# Designing an antibody Fv against a polar, loop-rich site

A site built largely from loops and dotted with carboxylates, histidines and glycines poses a chemical problem: a binder must replace the water around those polar groups with suitable partners, and it has only a few nonpolar side chains to bury in compensation. Here the site belonged to a carboxypeptidase regulatory-like domain-containing protein from Chitinophagia. Every structure and outcome below was computed, and none was measured in a laboratory.

Target sequence: MSIISKGIALLSMSAMLMFTACETVGGKGGNATLKVTPQHHGDNIDSCTIYIKYNVQDKPSTYDEQVKCVMENGKPVATFTNLNKGNYYVYGKGWDPGIEQEVEGGIPYTITEETTKEITVPVTETGH

Starting Fv: VH: QVQLQQSDAELVKPGASVKISCKASGYNFTKFKYHWAKQKPEQGLEWIGYIYLAKGTIKYNEKFKGKATLTADKSSSTAYMQLNSLTSEDSAVYFCKRDDLEHWGQGTTLTVSS VL: DIQMTQSPASLSVSVGETVTITCRASENIYNMLAWYQQKQGKSPQLLVYAASRLADGVPSRFSGSGSGTQYSLKINSLQSEDFGSYYCQHLFKLPLTFGGGTRLEIK

In silico complex, binder last:
């Protein structure tokens, strides 16, 4: 009776260890590059700063990194390098001269591959 | 005061072209984007495209490429939409608006009738 | 192209009732959505932008909500001046597609 009980406990511990998996944690240290272009009503916003927050999917109160957009091949781009796979919140804040207003907005984004990805961040006016 | 004044209603024959105007007043015309939309009774609103003078860009809904041509005249502060090869399907009210969503023209009714 | 499915197509209600109009997008539009009211023979007027922000001068009985692909416009305590048509429009990417509209009739 006691011998059988000890054998079962031993097998349970071994099985639990065999199913442990590593999780990828968002942030720096990987090989992913994210290139971000802000858009308002489907049009690029040249004067914009992009912010990212690691490991969140809802709009945060603070951000881990910011990059000012620069013109690349005729469009405004903020580039974030050396990212791990994982979850991010990507936020833009800038000025749309076509409506003479500040614009802002953000989306959650998940990096699933350590490659270069290009995304857009939709922004919208802050008053009416 | 910001205003967008559109041209009067048009009655035209199939196969003709028409140019609808949208005159801006009360602000610096060239700084803004101007959108156009089509509204048929029973079918609601369709976005046609925009013209953005400050950047020199024009974008169209693919559905309206070849049908609509957007232009503007800075000296008269007027945006234009030309519609070509008119058919009865082009009969609608057409609106211009600023990109801010708040300032719309009053609409121009186009009737295409044989 | 993102399709906007708006419902109901028409609605007949009494003054004082609460109305909810919905728009479903064929993909995530990230709250980049406006609601307009249009009176017969007039141009559309902005009610809500960014899905939930009320435009200046719009009565507080109007409210917008939603996220992802599902959005709603709610009118509490309907007034006789609320009669007309309502449209949603997504503003996420080109083309900037409208919903099919809702005709609101006072019973």
């Amino acid at each position: 009776m006691s011998i059988i009980s000890k054998g079962i406990a031993l097998l349970s511990m071994s099985a639990m260890l065999m199913f442990t998996a590593c999780e990828t944690v968002g942030g720096k240290g990987g090989n992913a590059t994210l290139k971000v272009t802000p858009q308002h009503h489907g049009d690029n916003i040249d004067s914009c700063t992009i912010y990212i927050k690691y490991n969140v999917q809802d709009k945060p109160s603070t951000y881990d990194e910011q990059v000012k957009c620069v013109m690349e091949n005729g469009k405004p781009v903020a580039t974030f390098t050396n990212l791990n796979k994982g979850n991010y919140y990507v936020y833009g804040k800038g000025w749309d001269p076509g409506i003479e207003q500040e614009v802002e907005g953000g989306i959650p984004y998940t990096i699933t591959e350590e490659t270069t990805k290009e995304i857009t961040v939709p922004v919208t006016e802050t008053g009416h | 005061q910001v205003q967008l004044q559109q041209s009067d209603a048009e009655l035209v024959k199939p196969g003709a072209s028409v140019k609808i105007s949208c005159k801006a007043s009360g602000y610096n015309f060239t700084k803004f984007k101007y959108h156009w939309a089509k509204q048929k009774p029973e079918q609601g609103l369709e976005w046609i495209g925009y013209i953005y003078l400050a950047k020199g860009t024009i974008k169209y809904n693919e559905k309206f490429k070849g049908k609509a041509t957007l232009t503007a005249d800075k000296s008269s502060s007027t945006a234009y939409m030309q519609l070509n090869s008119l058919t009865s399907e082009d009969s609608a009210v057409y609106f211009c608006k600023r990109d801010d969503l708040e300032h719309w023209g009053q609409g121009t009714t186009l009737t295409v009738s044989s | 192209d993102i399709q906007m499915t708006q419902s109901p197509a028409s609605l007949s209600v009494s003054v004082g009732e609460t109305v909810t109009i919905t728009c479903r997008a064929s993909e995530n539009i990230y709250n980049m959505l406006a609601w307009y009211q249009q009176k017969q023979g007039k141009s559309p007027q902005l009610l809500v932008y960014a899905a939930s922000r009320l435009a200046d001068g719009v009565p507080s009985r109007f409210s917008g909500s939603g996220s992802g692909t599902q959005y709603s416009l709610k009118i509490n305590s309907l007034q006789s001046e609320d009669f007309g048509s309502y449209y949603c429009q997504h503003l996420f990417k080109l083309p900037l597609t409208f919903g099919g509209g809702t005709r609101l009739e006072i019973k």

Numbering is sequential along each chain. Binder residues carry VH or VL, and all others belong to the target. In the starting model, VH faced Asp43 and the stretch from Asp96 to Glu100, VL lay along Pro122 to His128, and both reached His41. Each candidate was made from the incumbent, the best design so far.

## VH D99P/VL S52N

VH D99P/VL S52N was predicted to favor binding and became the incumbent. VH Asp99 had hydrogen-bonded to His41 but sat near the negative Asp96, while proline kept only the packing on Ile99. VL position 52 made no steady contact in either form. Relief of repulsion may have helped, though neither mutation was tested alone.

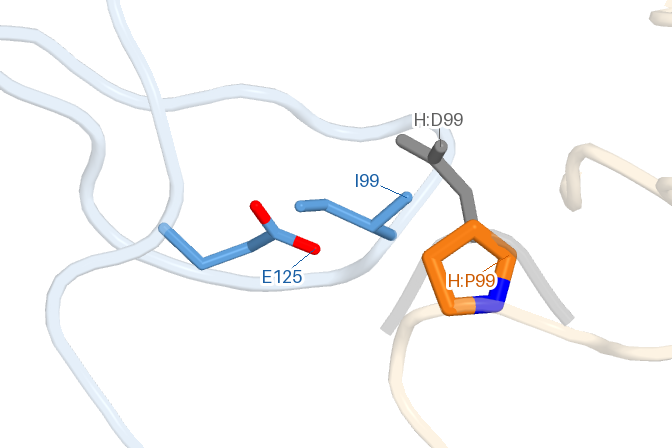
VH D99P beside target Ile99 and Glu125, with the old binder laid onto the new pose, the old side chain gray, the new one orange and target residues blue. The close-ups each come from a single predicted structure, whose polar contacts are dashed; the text goes by what most predictions agree on, which may be fewer bonds.

## VL A50L/R53D/L94A

Incorporating VL A50L/R53D/L94A was expected to reduce affinity sharply. The new leucine reached Glu104, Thr124 and Thr126, but the salt bridge from VL Arg53 to Glu104 disappeared, as did the packing of VL Leu94 on His41. The added packing apparently could not repay those losses.

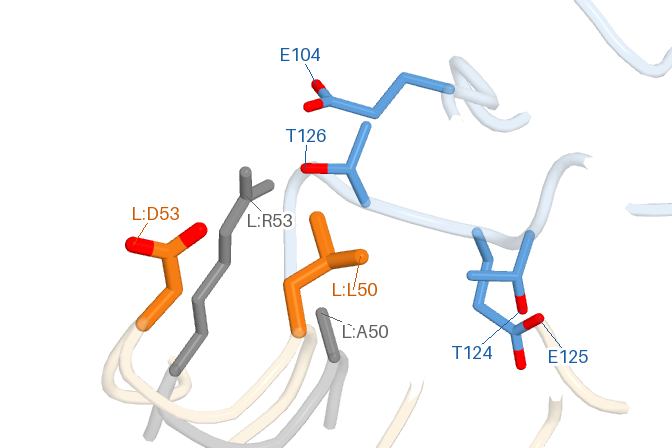
VL A50L/R53D with target Glu104, Thr124, Glu125 and Thr126.

## VH P99D/VL L91D

For VH P99D/VL L91D, computed binding was essentially unchanged, and the incumbent stayed. VH Asp99 recovered both its hydrogen bond to His41 and its proximity to Asp96. VL position 91 exchanged a backbone hydrogen bond to His41 for a bond to Thr124, placing a negative charge near Glu125. Bonding and repulsion may have cancelled.

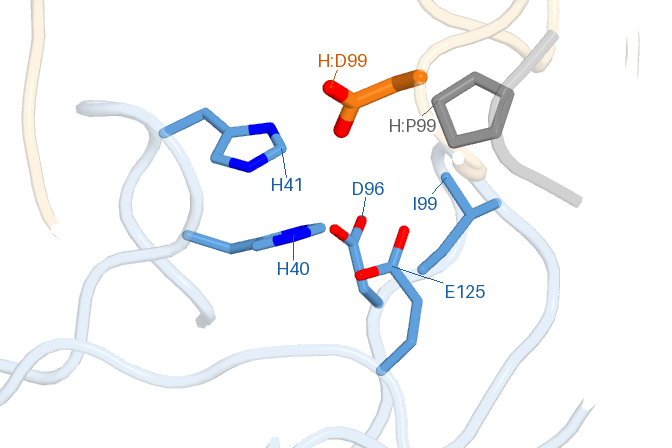
VH P99D with target His40, His41, Asp96, Ile99 and Glu125.

## VH Y50L/VL F92Y

The set VH Y50L/VL F92Y was predicted to underperform the incumbent by a wide margin. VH Tyr50 had packed against His41 and hydrogen-bonded to its backbone, whereas leucine only grazed it. Either ring at VL position 92 rested on Pro122, making the VH mutation the likelier cause.

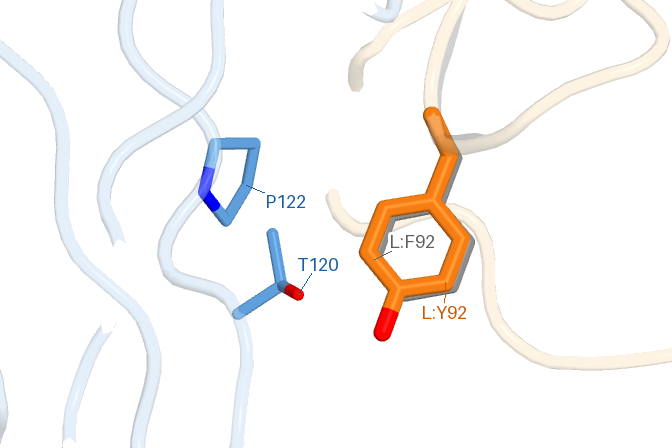
VL F92Y near target Thr120 and Pro122, with the old binder overlaid on the new pose.

## VH F32R/H35L

In the model, VH F32R/H35L strongly disfavored binding. VH Phe32 had lain against Glu100, but arginine met Ile99 instead, and neighboring VH Lys31 lost its salt bridge to Glu100. VH position 35 had no steady contact before or after. Either mutation may have disturbed the seating of CDR-H1.

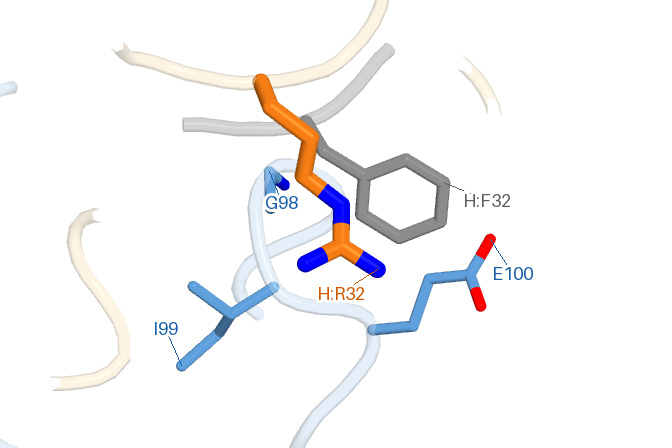
VH F32R with target Gly98, Ile99 and Glu100.

## VH E102N/VL L91Q

Introducing VH E102N/VL L91Q left predicted affinity about the same, and neither mutation was kept. Asparagine hydrogen-bonded to His128, which VH Glu102 had only brushed. Glutamine preserved the packing and backbone hydrogen bond that VL Leu91 made with His41, suggesting that this position tolerated a polar side chain.

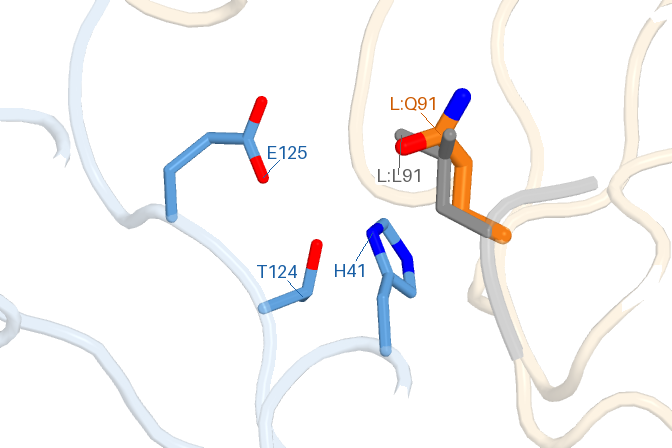
VL L91Q with target His41, Thr124 and Glu125.

## VH Y52L/VL L94I

With VH Y52L/VL L94I, computed binding was greatly weakened relative to the incumbent. VH Tyr52 had contacted Asp43 and Gly98 and hydrogen-bonded to the Gly98 backbone, which a leucine side chain cannot do. VL Leu94 had touched His41. The candidate could not be placed reliably, so its contacts offered no explanation.

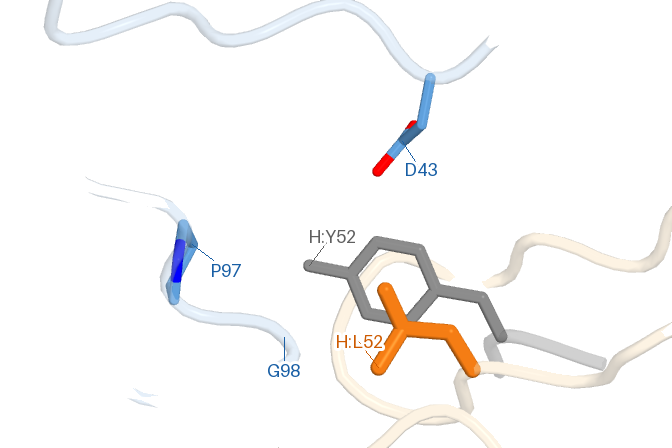
VH Y52L with target Asp43, Pro97 and Gly98.

## VL Y30W/L94Y

The pair VL Y30W/L94Y fell short of the incumbent in predicted binding. Tryptophan added Pro122 to the existing contacts with Ile107 and Pro108, and VL Tyr94 added hydrogen bonds to His41 and Asp43. However, VH Lys33 lost its salt bridge to Asp96 and its packing on Asp43 and Gly98. The larger rings may have gained contacts at the expense of more useful ones.

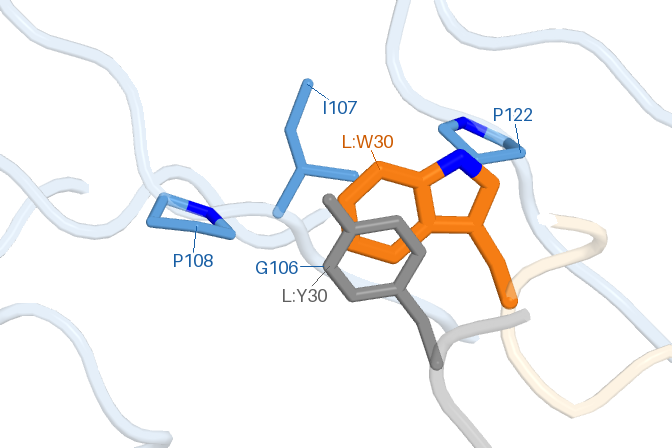
VL Y30W with target Gly106, Ile107, Pro108 and Pro122.

## VH K33T/P99Y

VH K33T/P99Y was predicted to disfavor binding heavily. VH Lys33 had bridged Asp43 and Asp96, and VH Pro99 had rested on Ile99. No dependable pose emerged, so lost charge pairing and crowding by tyrosine remained only possible explanations.

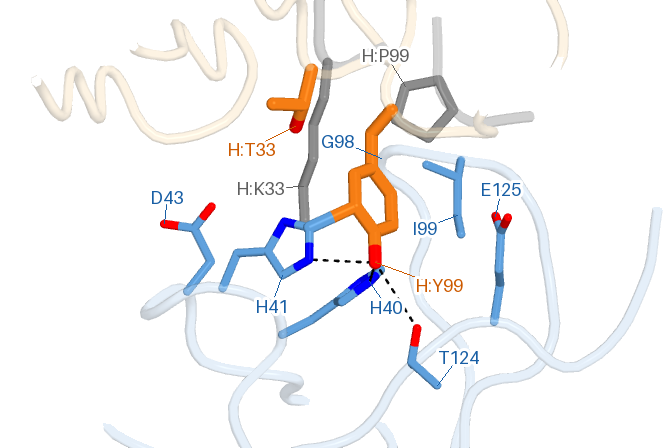
VH K33T/P99Y with target His41, Asp43, Gly98, Ile99 and Glu125.

## VH Y50Q/K59E

Incorporating VH Y50Q/K59E cut modelled affinity severely. Glutamine hydrogen-bonded to Asp43 but gave up the tyrosine's hold on His41. Glutamate lost the contact of VH Lys59 with Gly42, and the salt bridge from VH Lys55 to Asp43 also broke. Both removing a ring and adding an acid near this acidic loop were plausibly costly.

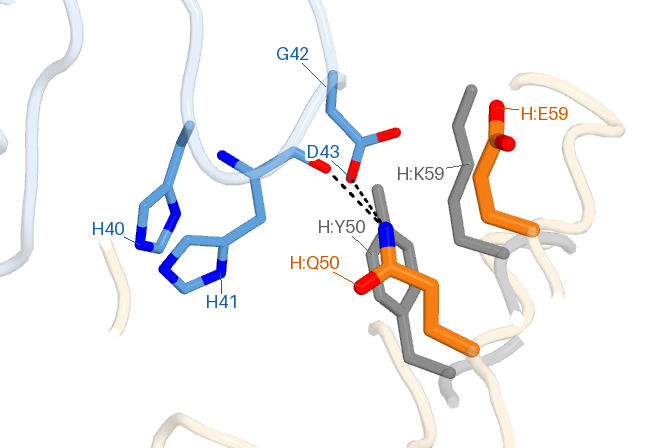
VH Y50Q/K59E with target His40, His41, Gly42 and Asp43.

## VL D56N/F92S

For VL D56N/F92S, the prediction was weaker binding than the incumbent's. VL position 56 retained its backbone hydrogen bond with His128 but stopped packing against it, and serine scarcely reached Pro122, which VL Phe92 had covered. Proline offers a nonpolar face that probably suited a ring better than a small hydroxyl.

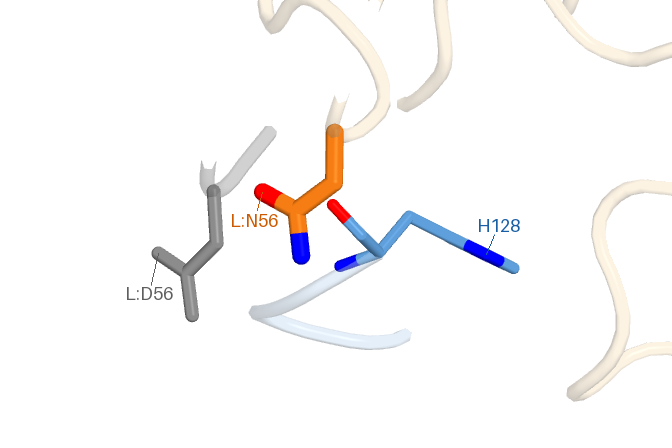
VL D56N with target His128.

## VH K31T/K33D/Y50T

The set VH K31T/K33D/Y50T underperformed the incumbent in the computation. VH Thr31 replaced a salt bridge to Glu100 with hydrogen bonds to Glu100 and the Pro97 backbone, while VH Thr50 lost touch with His41. VH Asp33 put a negative charge beside Asp43 and Asp96, presumably turning the lysine's attraction into repulsion.

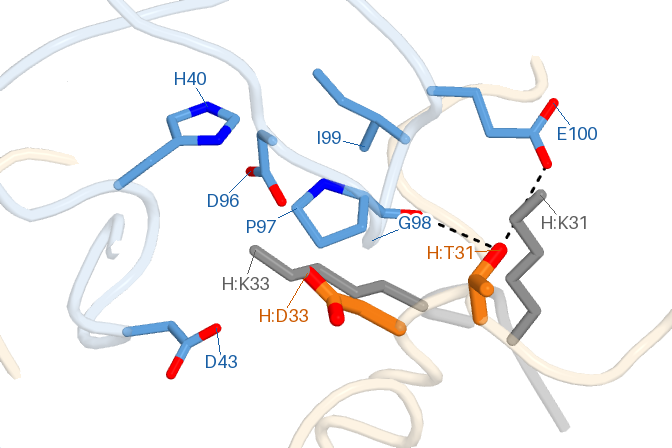
VH K31T/K33D with target Asp43, Asp96, Pro97, Gly98 and Glu100.

## VH P99D/VL M32Y/VL L91D

VH P99D/VL M32Y/VL L91D was predicted to favor binding, and all three mutations entered the incumbent. Like the methionine before it, VL Tyr32 packed along Pro122 to Thr124, but it also hydrogen-bonded to the backbones of Gly106 and Pro122. VH Asp99 bonded to His40 and His41, and VL Asp91 to His41 and Thr124. Since the two aspartates alone had been neutral, VL M32Y made the difference in this background, probably by adding backbone recognition to packing.

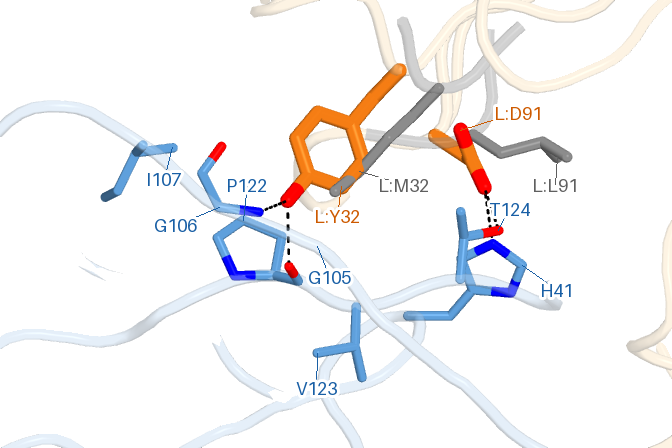
VL M32Y/L91D with target His41, Gly106, Pro122, Val123 and Thr124.

## VH Y52R/VL R53S

Introducing VH Y52R/VL R53S was expected to reduce affinity greatly. VH Arg52 gave up the tyrosine's contact with Gly98 and formed salt bridges to Asp43 and Asp96, while VH Lys55 and VH Lys33 lost their respective bridges to those acids. VL Ser53 could not maintain the bridge to Glu104. The new arginine seemed to compete for partners that were already served.

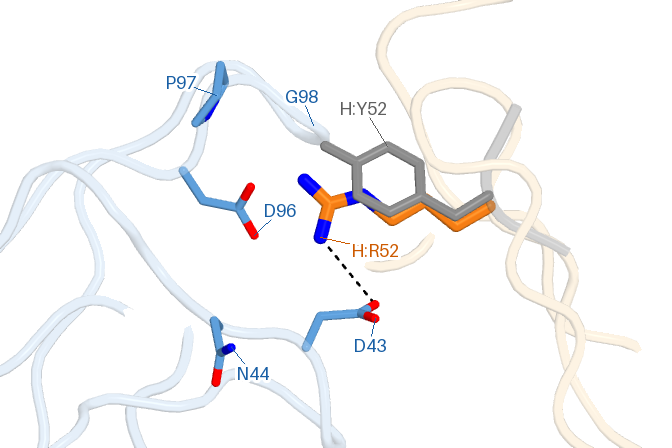
VH Y52R with target Asp43, Asn44, Asp96 and Gly98.

## VH H35T/E102A

With VH H35T/E102A, computed binding improved, and the candidate became the incumbent. Threonine dropped a marginal contact with His41, and alanine gave up a hydrogen bond to His128. Elsewhere, VH Lys33 regained a backbone hydrogen bond with Gly98, and VH Asp99 no longer sat close to Asp96. The local losses did not explain the gain, which may have been indirect.

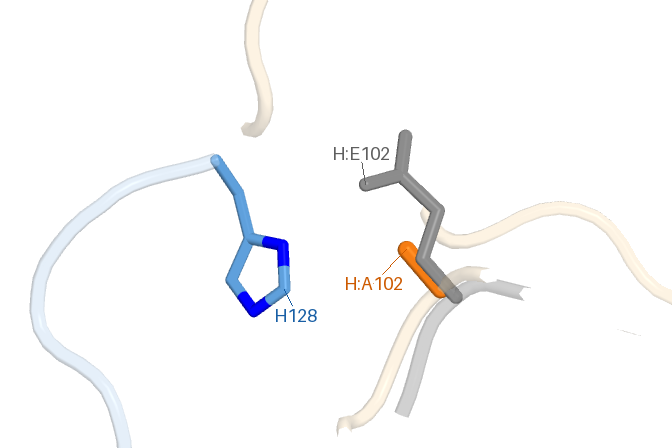
VH E102A with target His128.

## VH F32W/R98K

The pair VH F32W/R98K roughly matched the incumbent in predicted binding and was not adopted. Tryptophan kept the phenylalanine's contact with Glu100 but lost Ile99. Lysine preserved the arginine's hydrogen bond to the Ile99 backbone and added packing there, so these conservative changes may have balanced.

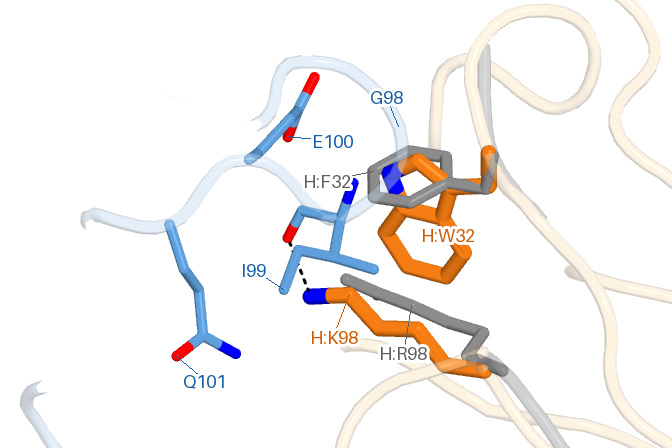
VH F32W/R98K with target Gly98, Ile99, Glu100 and Gln101.

## VH Y52R/VL Y30R

VH Y52R/VL Y30R strongly disfavored binding in the model. The pose shifted, with VH Arg52 engaging Asp43 and Asn44 but abandoning Gly98. VL Arg30 left the nonpolar Ile107 and Pro108 and only skimmed Trp95, and VH Tyr50 lost His41. Added positive charge apparently could not replace the fit of the two rings.

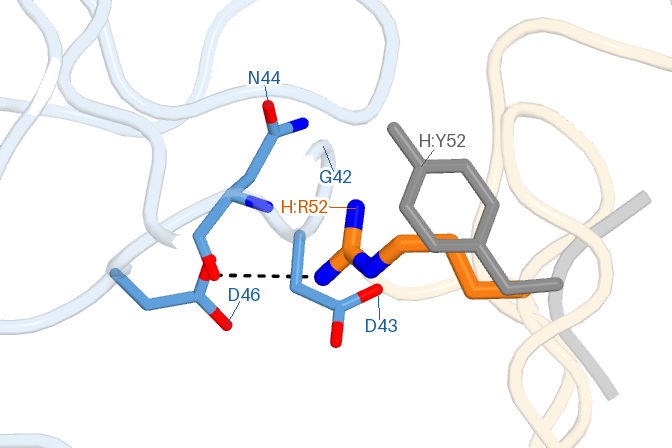
VH Y52R near target Gly42, Asp43, Asn44 and Asp46, with the old binder overlaid on the new pose.

## The resulting design

The best design was the incumbent established by VH H35T/E102A, which was predicted to bind far better than the start. It also carried VL M32Y/S52N/L91D, with VH position 99 back at its original aspartate.

Final Fv: VH: QVQLQQSDAELVKPGASVKISCKASGYNFTKFKYTWAKQKPEQGLEWIGYIYLAKGTIKYNEKFKGKATLTADKSSSTAYMQLNSLTSEDSAVYFCKRDDLAHWGQGTTLTVSS VL: DIQMTQSPASLSVSVGETVTITCRASENIYNYLAWYQQKQGKSPQLLVYAANRLADGVPSRFSGSGSGTQYSLKINSLQSEDFGSYYCQHDFKLPLTFGGGTRLEIK

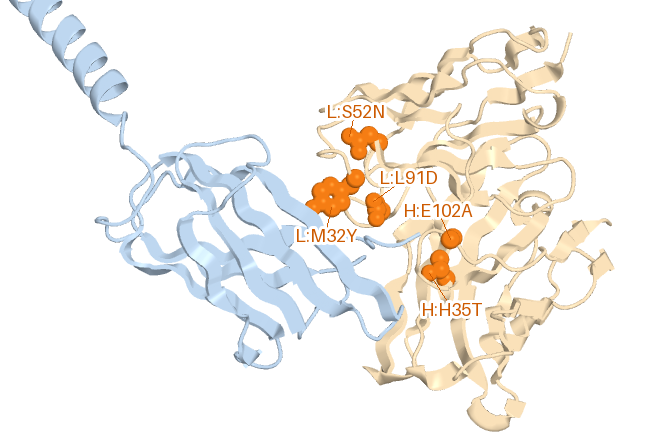
The whole final complex, with the target pale blue, the binder pale orange and side chains that differ from the start shown as orange spheres.

## What this target wants from a binder

Because mutations came in groups, most preferences at single positions remained inferences. At the acidic patch, the predictions favored VH Lys33 between Asp43 and Asp96, supported by VH Lys55 at Asp43. They also favored tyrosines that both packed and bonded to target backbone: VH Tyr50 at His41, VH Tyr52 at Gly98 and, with the most direct evidence, VL Tyr32 at Gly106 and Pro122.

Around that core, the favored designs kept VL Tyr30 and VL Phe92 on the nonpolar surface of Ile107, Pro108 and Pro122, VL Leu94 against His41, and VL Arg53 paired with Glu104. VH position 32 accepted phenylalanine or tryptophan, VH position 99 aspartate or proline, and VL position 91 leucine, glutamine or aspartate. Smaller side chains at VH positions 35 and 102 were favored as a pair.

The predictions argued against placing acids opposite Asp43 or Glu104, enlarging VL positions 30 and 94 together, and trading interface rings for leucine, small polar residues or arginine, even where a new salt bridge appeared.